# A minibinder against a bacterial MaoC-like acyl dehydratase

The target is a bacterial MaoC-like acyl dehydratase.

Target sequence: MSKIEYDKMEVGQELPPLKTEVITHANLVRYAGASGDFNPIHNDPDFARKTGLDGTIAHGMYVMAQLGRLCTSWADQKQIKEFGVTFKNMTKPGQKLTCTGKVKRKKEENGEKLITVAVEATDDSGEVKCSGEMVVVA

Starting binder: MRYKITVYSDITTYDDKDGDGKPPYESSRIERVFIIDIDDDDDDLFVLLLFAILSADAASKKSDGFVRIKSLHIKREKEEE

Folding the sequences together gives this model.
């Protein structure tokens, strides 16, 4: 049964936010092993500094996955027709993310009731790490 | 379920052939599009993100530069019958 009631959703309505724990180096090591992404920018501080950074950074896809958790906390995954993000700023170990969403539009098209939700992940300083949209079939 | 994954990346390469100063890194943008079928029981958003990572990694191994994903879009499509 759908979690989403189309007629009760309003444009501008905010989703319950999702706050992460502190992102640790150990989190990124585990993610590297699970994902196969061993790019040294994520696990070798000397390499990261050689490229102009002041230390290692979290995998972009690890950060995007936190927005994915927000999305599936609100909608059944099978109702999510589209999910896309743009990466804005790098995330460092030691930071926490707040994932938020806001209903951007409602549209009925070809017999489907579609809800577009704007989503973004920000750190405690307010810096946006990634932002995007999901499209849900209600 | 069939998904279309579109990944936009920048590839930055360093070319220091002559050492005649600091040449800028060359930067180019690439688009990769992947069509994947995932079992209904395995239809997890994190699985789709993993496929996007592997696809970007494969693209980086075909270049002599550093690949940075700028944006990613996953769209569910209807399978042909």

Every structure and outcome here is computed rather than measured, so even a convincing effect on binding remains a prediction.

## The binder's helix and third strand

We begin with L49I and I53V in the binder's helix, a pair predicted to be harmless. L49 rests on target M61, M64 and A65, and I53 on target Y31, D37 and M61. Neither replacement keeps a steady contact, and binder L45 also leaves target T72. The contacts do not explain why this costs so little. The starting design remains the template, the best design so far, on which the next changes are made.

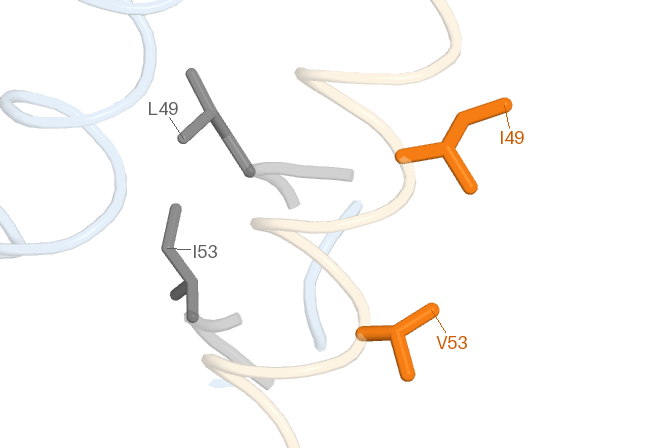
L49I and I53V, with the old binder laid onto the new pose, old side chains gray and new ones orange; target residues, blue in these close-ups, are too distant to appear here. Each close-up shows one of several predicted models, with close polar atoms joined by dashes; the text goes by what most predictions agree on, which may be fewer bonds.

With L45N, L72N and H73N, predicted binding is far weaker. In the template, helix residue L45 lies against target G68, T72 and F83. On the binder's third strand, L72 covers target M61 and M64, while H73 hydrogen bonds to target E82. The variant cannot be placed with confidence. Putting polar amides on a greasy surface is a likely cause, though we cannot separate the three changes.

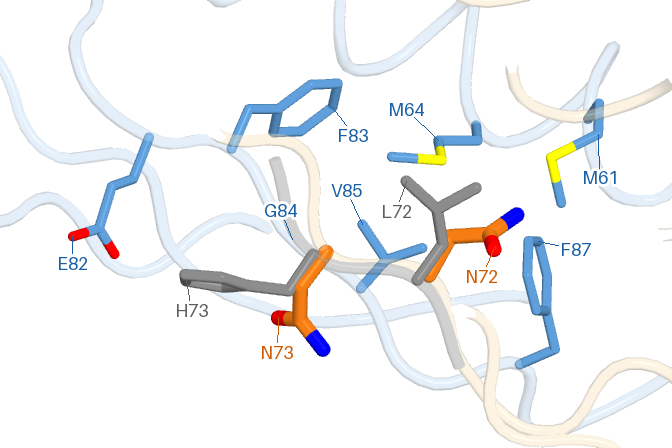
L72N and H73N, with target M61, M64 and nearby strand residues including E82 and V85.

The combination D43Q, F46L and L72R is inferior by the score. Before these changes, the backbone of loop residue D43 bonds to target Q77, and F46 touches target A65. Afterward, the binder's position is uncertain. My main suspect is the arginine, which brings a charge where leucine meets the target's methionines.

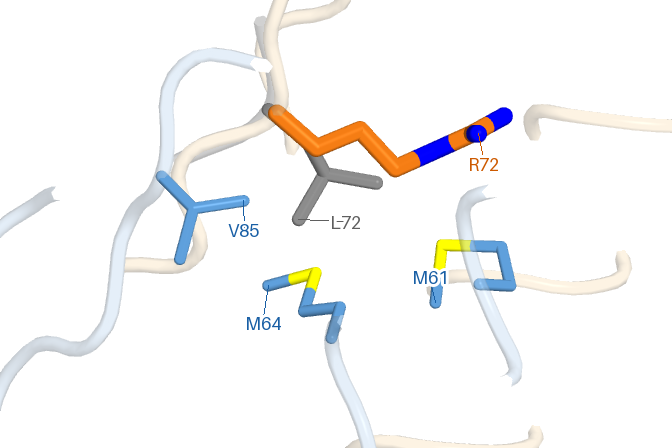
L72R, with target M61, M64 and V85.

Next come S55R and L72I, and the modelled interaction gets stronger. Helix position 55 has no lasting contact with either side chain. I72 keeps the contacts with target M61 and M64 and the backbone pairing with V85, and also reaches F87. Isoleucine is hydrophobic and well suited to strands, so it may account for the gain, but it is not tested alone. Elsewhere, binder D42 gains a backbone bond to target Q77 and F46 meets target G68, while I53 leaves target D37. This variant becomes the template.

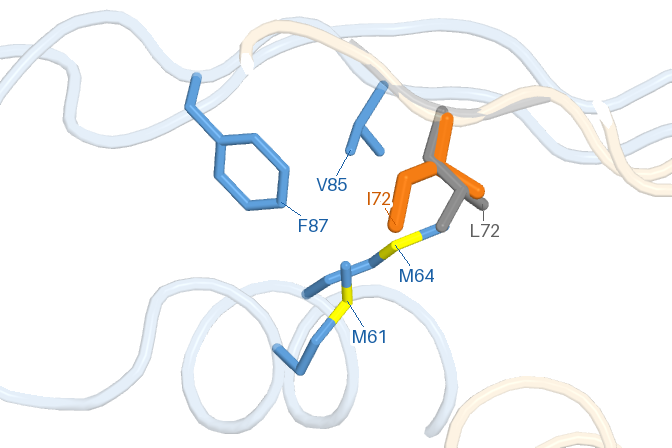
L72I, with target M61, M64, V85 and F87.

## Along the paired strands

R76Y, at the end of the binder's third strand, is predicted to be harmful. Both side chains lie against target K81, and both residues pair with its backbone. Only arginine also hydrogen bonds to the backbone of target K78. That bond may matter in this template, so R76 stays.

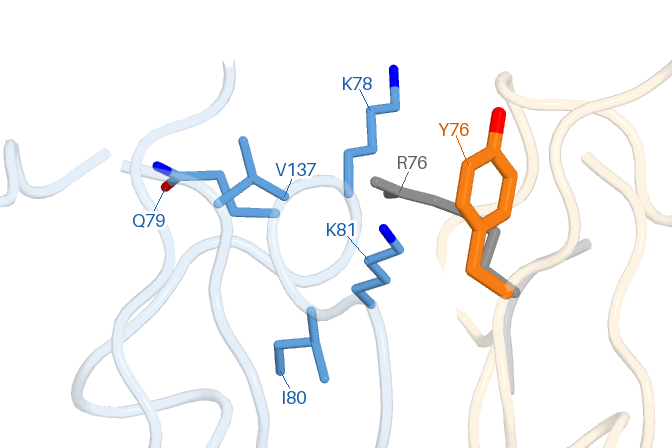
R76Y, with target K78, Q79, I80, K81 and V137.

Changing F46V, K70H and I72R together is predicted to be severely damaging. In the template, F46 sits over target G68, the backbone of K70 pairs with target F87, and I72 occupies the patch formed by target M61, M64 and F87. No reliable arrangement emerges for the variant. Arginine at 72 again accompanies a loss, which suggests that the patch disfavors charge, although position 46 loses its ring both times too.

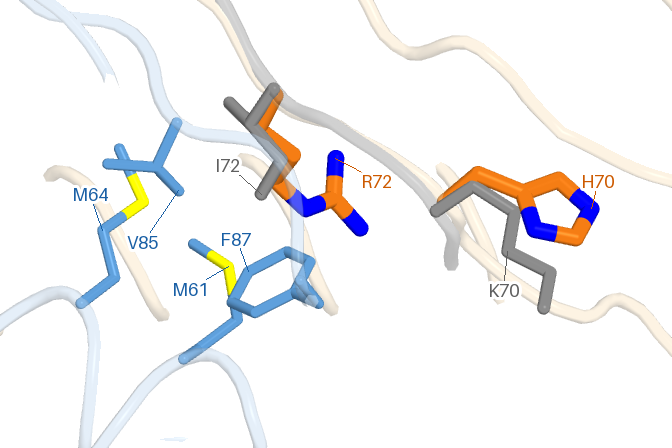
I72R and K70H, with target M61, M64, V85 and F87.

For S71Q with I74Q, the modelled interaction gets much weaker. S71 originally touches target T86, while I74 meets target F83 through both side chain and backbone. With the glutamines, the model is unsure where the binder goes. Glutamine can still pair through its backbone, so lost hydrophobic contact at 74 or crowding at 71 seems the likelier explanation.

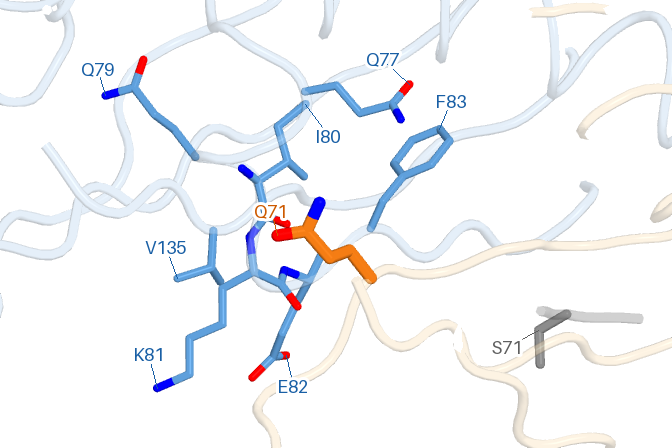
S71Q, with the variant laid onto the earlier design's pose and target residues including Q77, K81, E82 and F83.

## The helix face and its neighbors

Back in the helix, F51I with L54T is predicted to be advantageous. F51 has no stable contact, whereas I51 settles against target A34 and S35. T54 keeps the leucine's contact with target S35, adds D37 and M61, and hydrogen bonds to Y31. Binder R55 now touches target S35 and bonds to the backbone of A34, and binder H73 leans on target E82. Smaller side chains may let the helix sit closer, with threonine suiting a partly polar surface. Both changes enter the template.

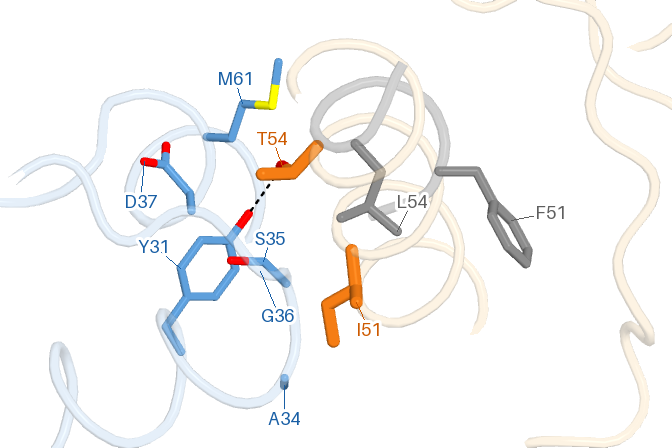
L54T and F51I, with target Y31, A34, S35, G36, D37 and M61.

R76K leaves predicted binding about the same. Like arginine, lysine bonds to the backbone of target K78, pairs with the backbone of K81 and lies along that residue. Either long, positive side chain appears able to do the job, and the template keeps arginine.

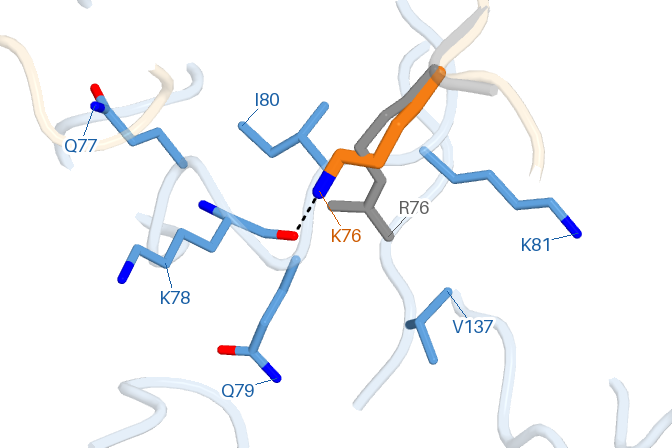
R76K, with target Q77 through K81 and V137.

The pair D43F and L50M is predicted to be tolerated. In the loop, D43 only grazes target Q77, whereas F43 makes a backbone bond to it. M50 retains the leucine's contacts with target M64 and A65, and adds M61 and a backbone bond to Y31. Binder R76 gains a bond to the backbone of target I80, but D42 loses target Q77 and I51 loses target S35. The gains and losses may cancel, and neither change is kept.

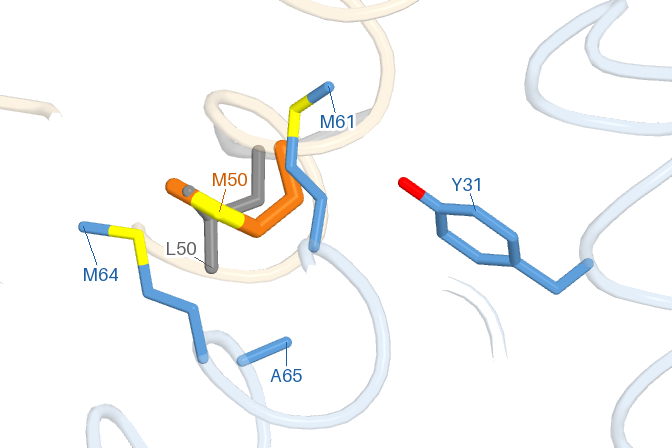
L50M, with target Y31, M61, M64 and A65.

When we make R55T and I74V, predicted binding is weaker. Threonine gives up the arginine's contacts with target A34 and S35. Valine preserves the backbone pairing with target F83 but no longer rests against it. Binder I51 also loses target S35, T54 loses target D37, and D40 loses a backbone bond to target Q77. Both new side chains are shorter, and lack of reach at either position could be responsible.

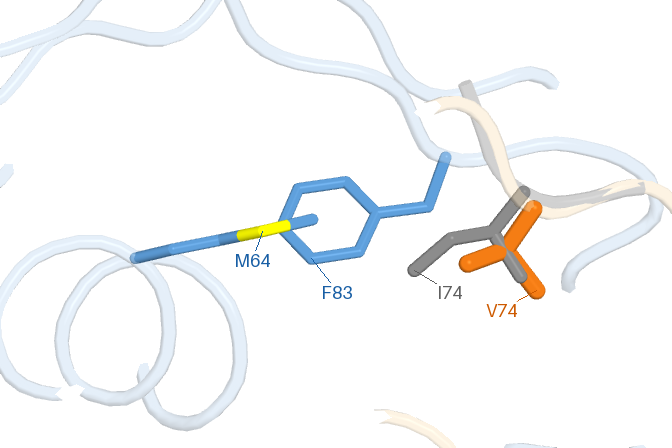
I74V, with target M64 and F83.

A variant carrying L45F, V47A and R55Q is level with the template by the score. F45 touches target Q77 as leucine does, while A47 drops the valine's contact with target R69. Q55 reproduces the bond to the backbone of target A34 and the contact with S35. This suggests that position 55 can use a long hydrogen bond donor with or without a charge. The template is unchanged.

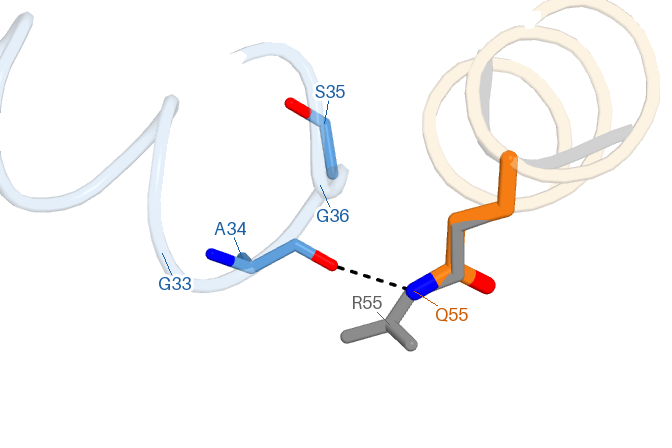
R55Q, with target G33, A34, S35 and G36.

L50S, on its own, is predicted to be helpful. Leucine lies against target M64 and A65, whereas serine touches M61 and hydrogen bonds to Y31. Meanwhile binder T54 loses its own bond to Y31, and H73 no longer leans on target E82. Since methionine also reaches Y31 without a gain, the advantage may come from serine's small size together with its hydroxyl. We carry S50 forward.

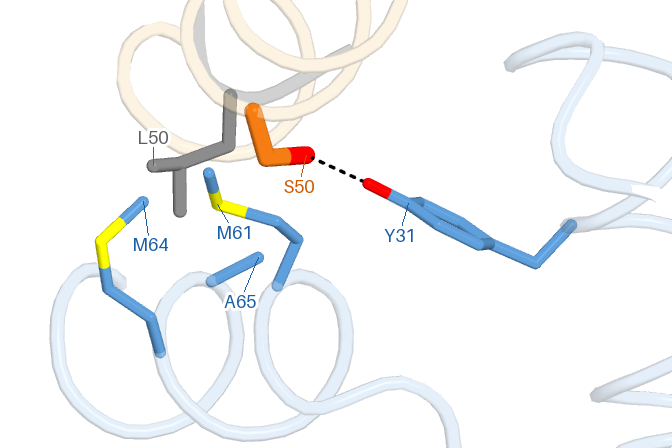
L50S, with target Y31, M61, M64 and A65.

We now revisit R76Y on this template, and the change is predicted to be harmless. Tyrosine again loses the bond to target K78 while keeping the pairing with K81. Binder M1 gains contact with target Q77 and H73 with target E82, while D40 loses its bond to Q77. So the K78 bond looks dispensable here, and the cost of tyrosine seems to depend on the rest of the design. R76 remains.

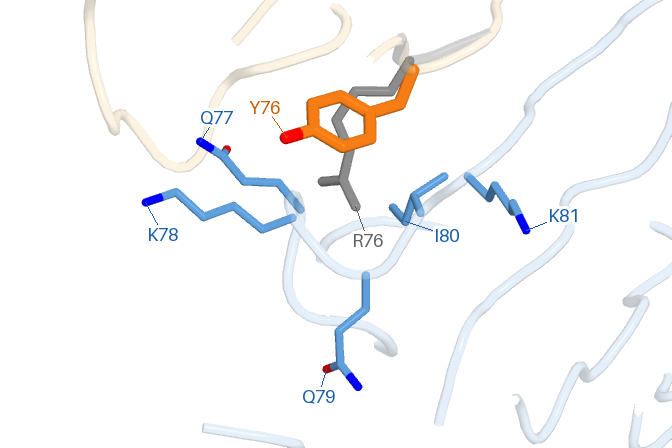
R76Y, with target Q77, K78, Q79, I80 and K81.

With L48A, the modelled interaction hardly changes. Neither side chain at this helix position makes steady contact with the target, which probably explains the indifference. Elsewhere, binder T54 regains its bond to target Y31 and I72 loses target M64. We keep the leucine.

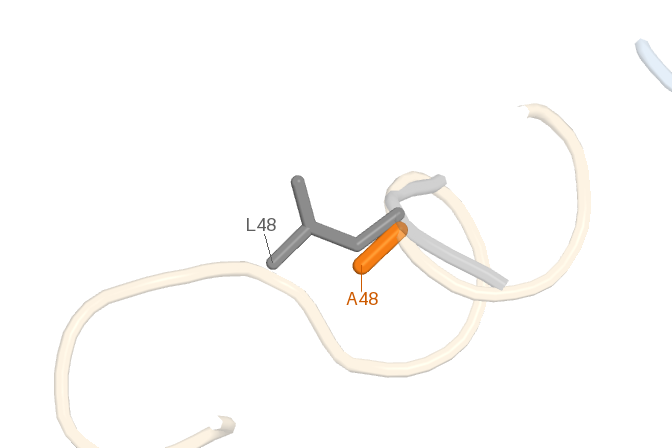
L48A, with no target residue near enough to be drawn.

## The helix ends and the preceding loop

F46Y with K78P, both in the binder, is predicted to be tolerated. By now F46 nestles among target G68, T72, I80 and F83, and tyrosine meets the same residues, so there seems to be room for its hydroxyl. Proline removes a positive loop charge near target K81 and makes no lasting contact. Relieving that possible repulsion brings no evident gain, and the template stands.

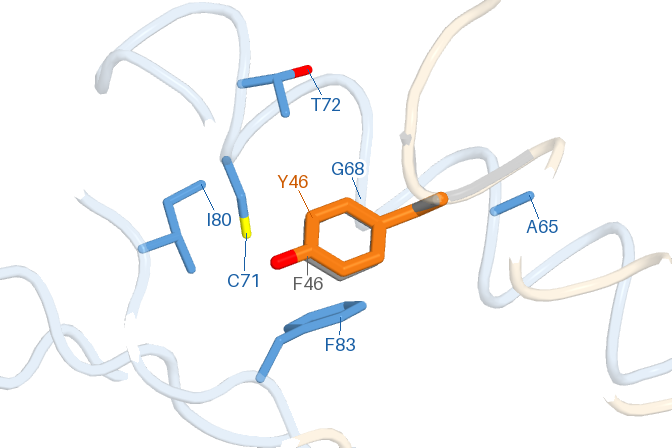
F46Y, with target A65, G68, C71, T72, I80 and F83.

Pairing F46L with K75Y gives a variant that is inferior by the score. L46 still touches target G68, T72 and F83, but exchanges I80 for C71. On the strand, Y75 keeps the lysine's contact with target E82 and adds K81, while binder D42 loses its bond to target Q77. Leucine may fill the site less well than a ring, or the positive charge beside E82 may be missed. This variant cannot distinguish the two.

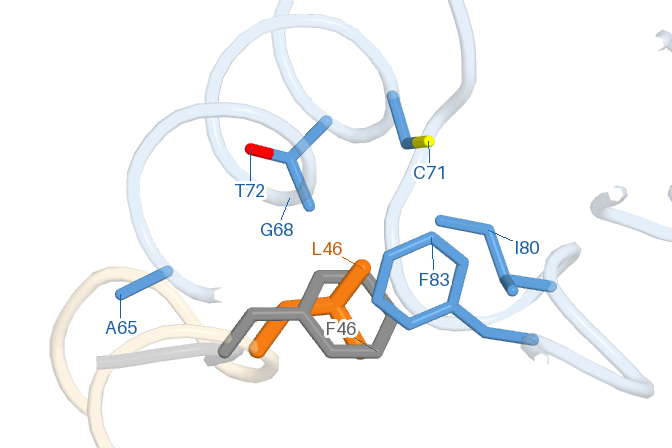
F46L, with target A65, G68, C71, T72, I80 and F83.

With D39P, D42V and A58M, predicted binding is stronger. In the helix, A58 has no steady contact, but methionine reaches the target loop at G36 and D37. In the binder's loop, P39 brushes target Q77 where aspartate has no regular partner, and V42 keeps the backbone bond to Q77. Binder V47 gains target A65, while D40 loses Q77. The methionine's reach could explain the gain, as could a stiffer, less acidic loop. All three changes are kept.

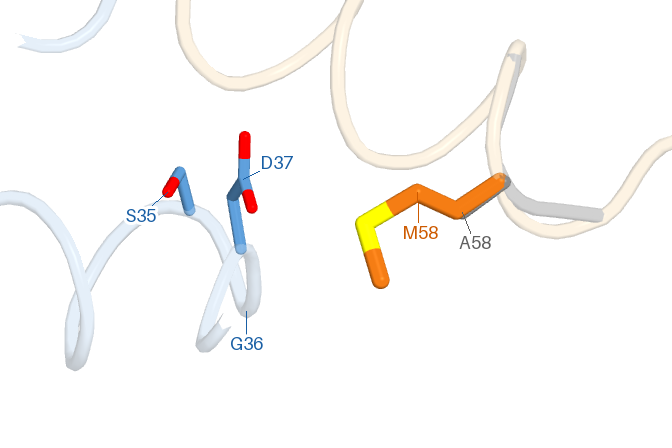
A58M, with target S35, G36 and D37.

## What this target wants

That last variant is the best overall. It carries D39P, D42V, L50S, F51I, L54T, S55R, A58M and L72I. Its modelled interface is confident, and it is far superior to the starting design by the score.

Final binder: MRYKITVYSDITTYDDKDGDGKPPYESSRIERVFIIDIPDDVDDLFVLLSIAITRADMASKKSDGFVRIKSIHIKREKEEE

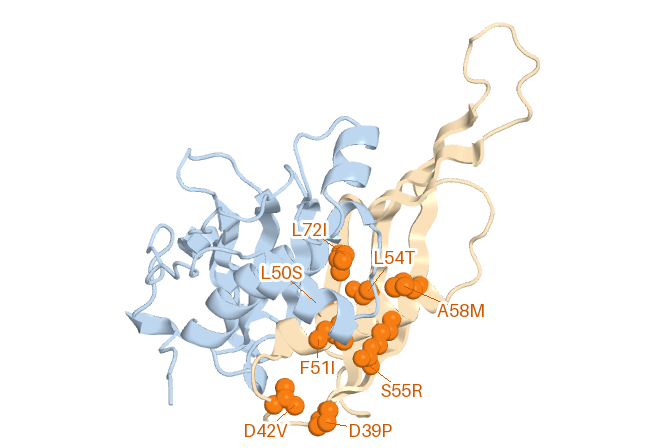
The final complex, with the target pale blue, the binder pale orange and side chains that differ from the start as orange spheres.

The predictions favor a binder strand whose backbone, at positions 70, 72, 74 and 76, pairs with target F87, V85, F83 and K81. They favor isoleucine at 72, against target M61, M64 and F87, and at 74, against F83. Binder H73 and K75 attend to target E82. Lysine can stand in for arginine at 76, while tyrosine there depends on context.

On the helix, the predictions favor an aromatic ring at 46, beside target G68, T72, I80 and F83. Toward target Y31, A34 and S35, they favor compact side chains: serine at 50, isoleucine at 51 and threonine at 54. A long donor at 55 reaches the backbone of target A34, and methionine at 58 extends to G36 and D37. In the final model, the preceding loop adds a backbone bond from V42 to target Q77 and a salt bridge from D44 to target R69.

The things to avoid appear to be polar or charged side chains at 72 and 74, loss of the ring at 46, and shortening of 55 and 74 together. Those warnings all come from combined changes, so they are less certain for any one position than the predicted preference for serine over leucine at 50, which is tested alone.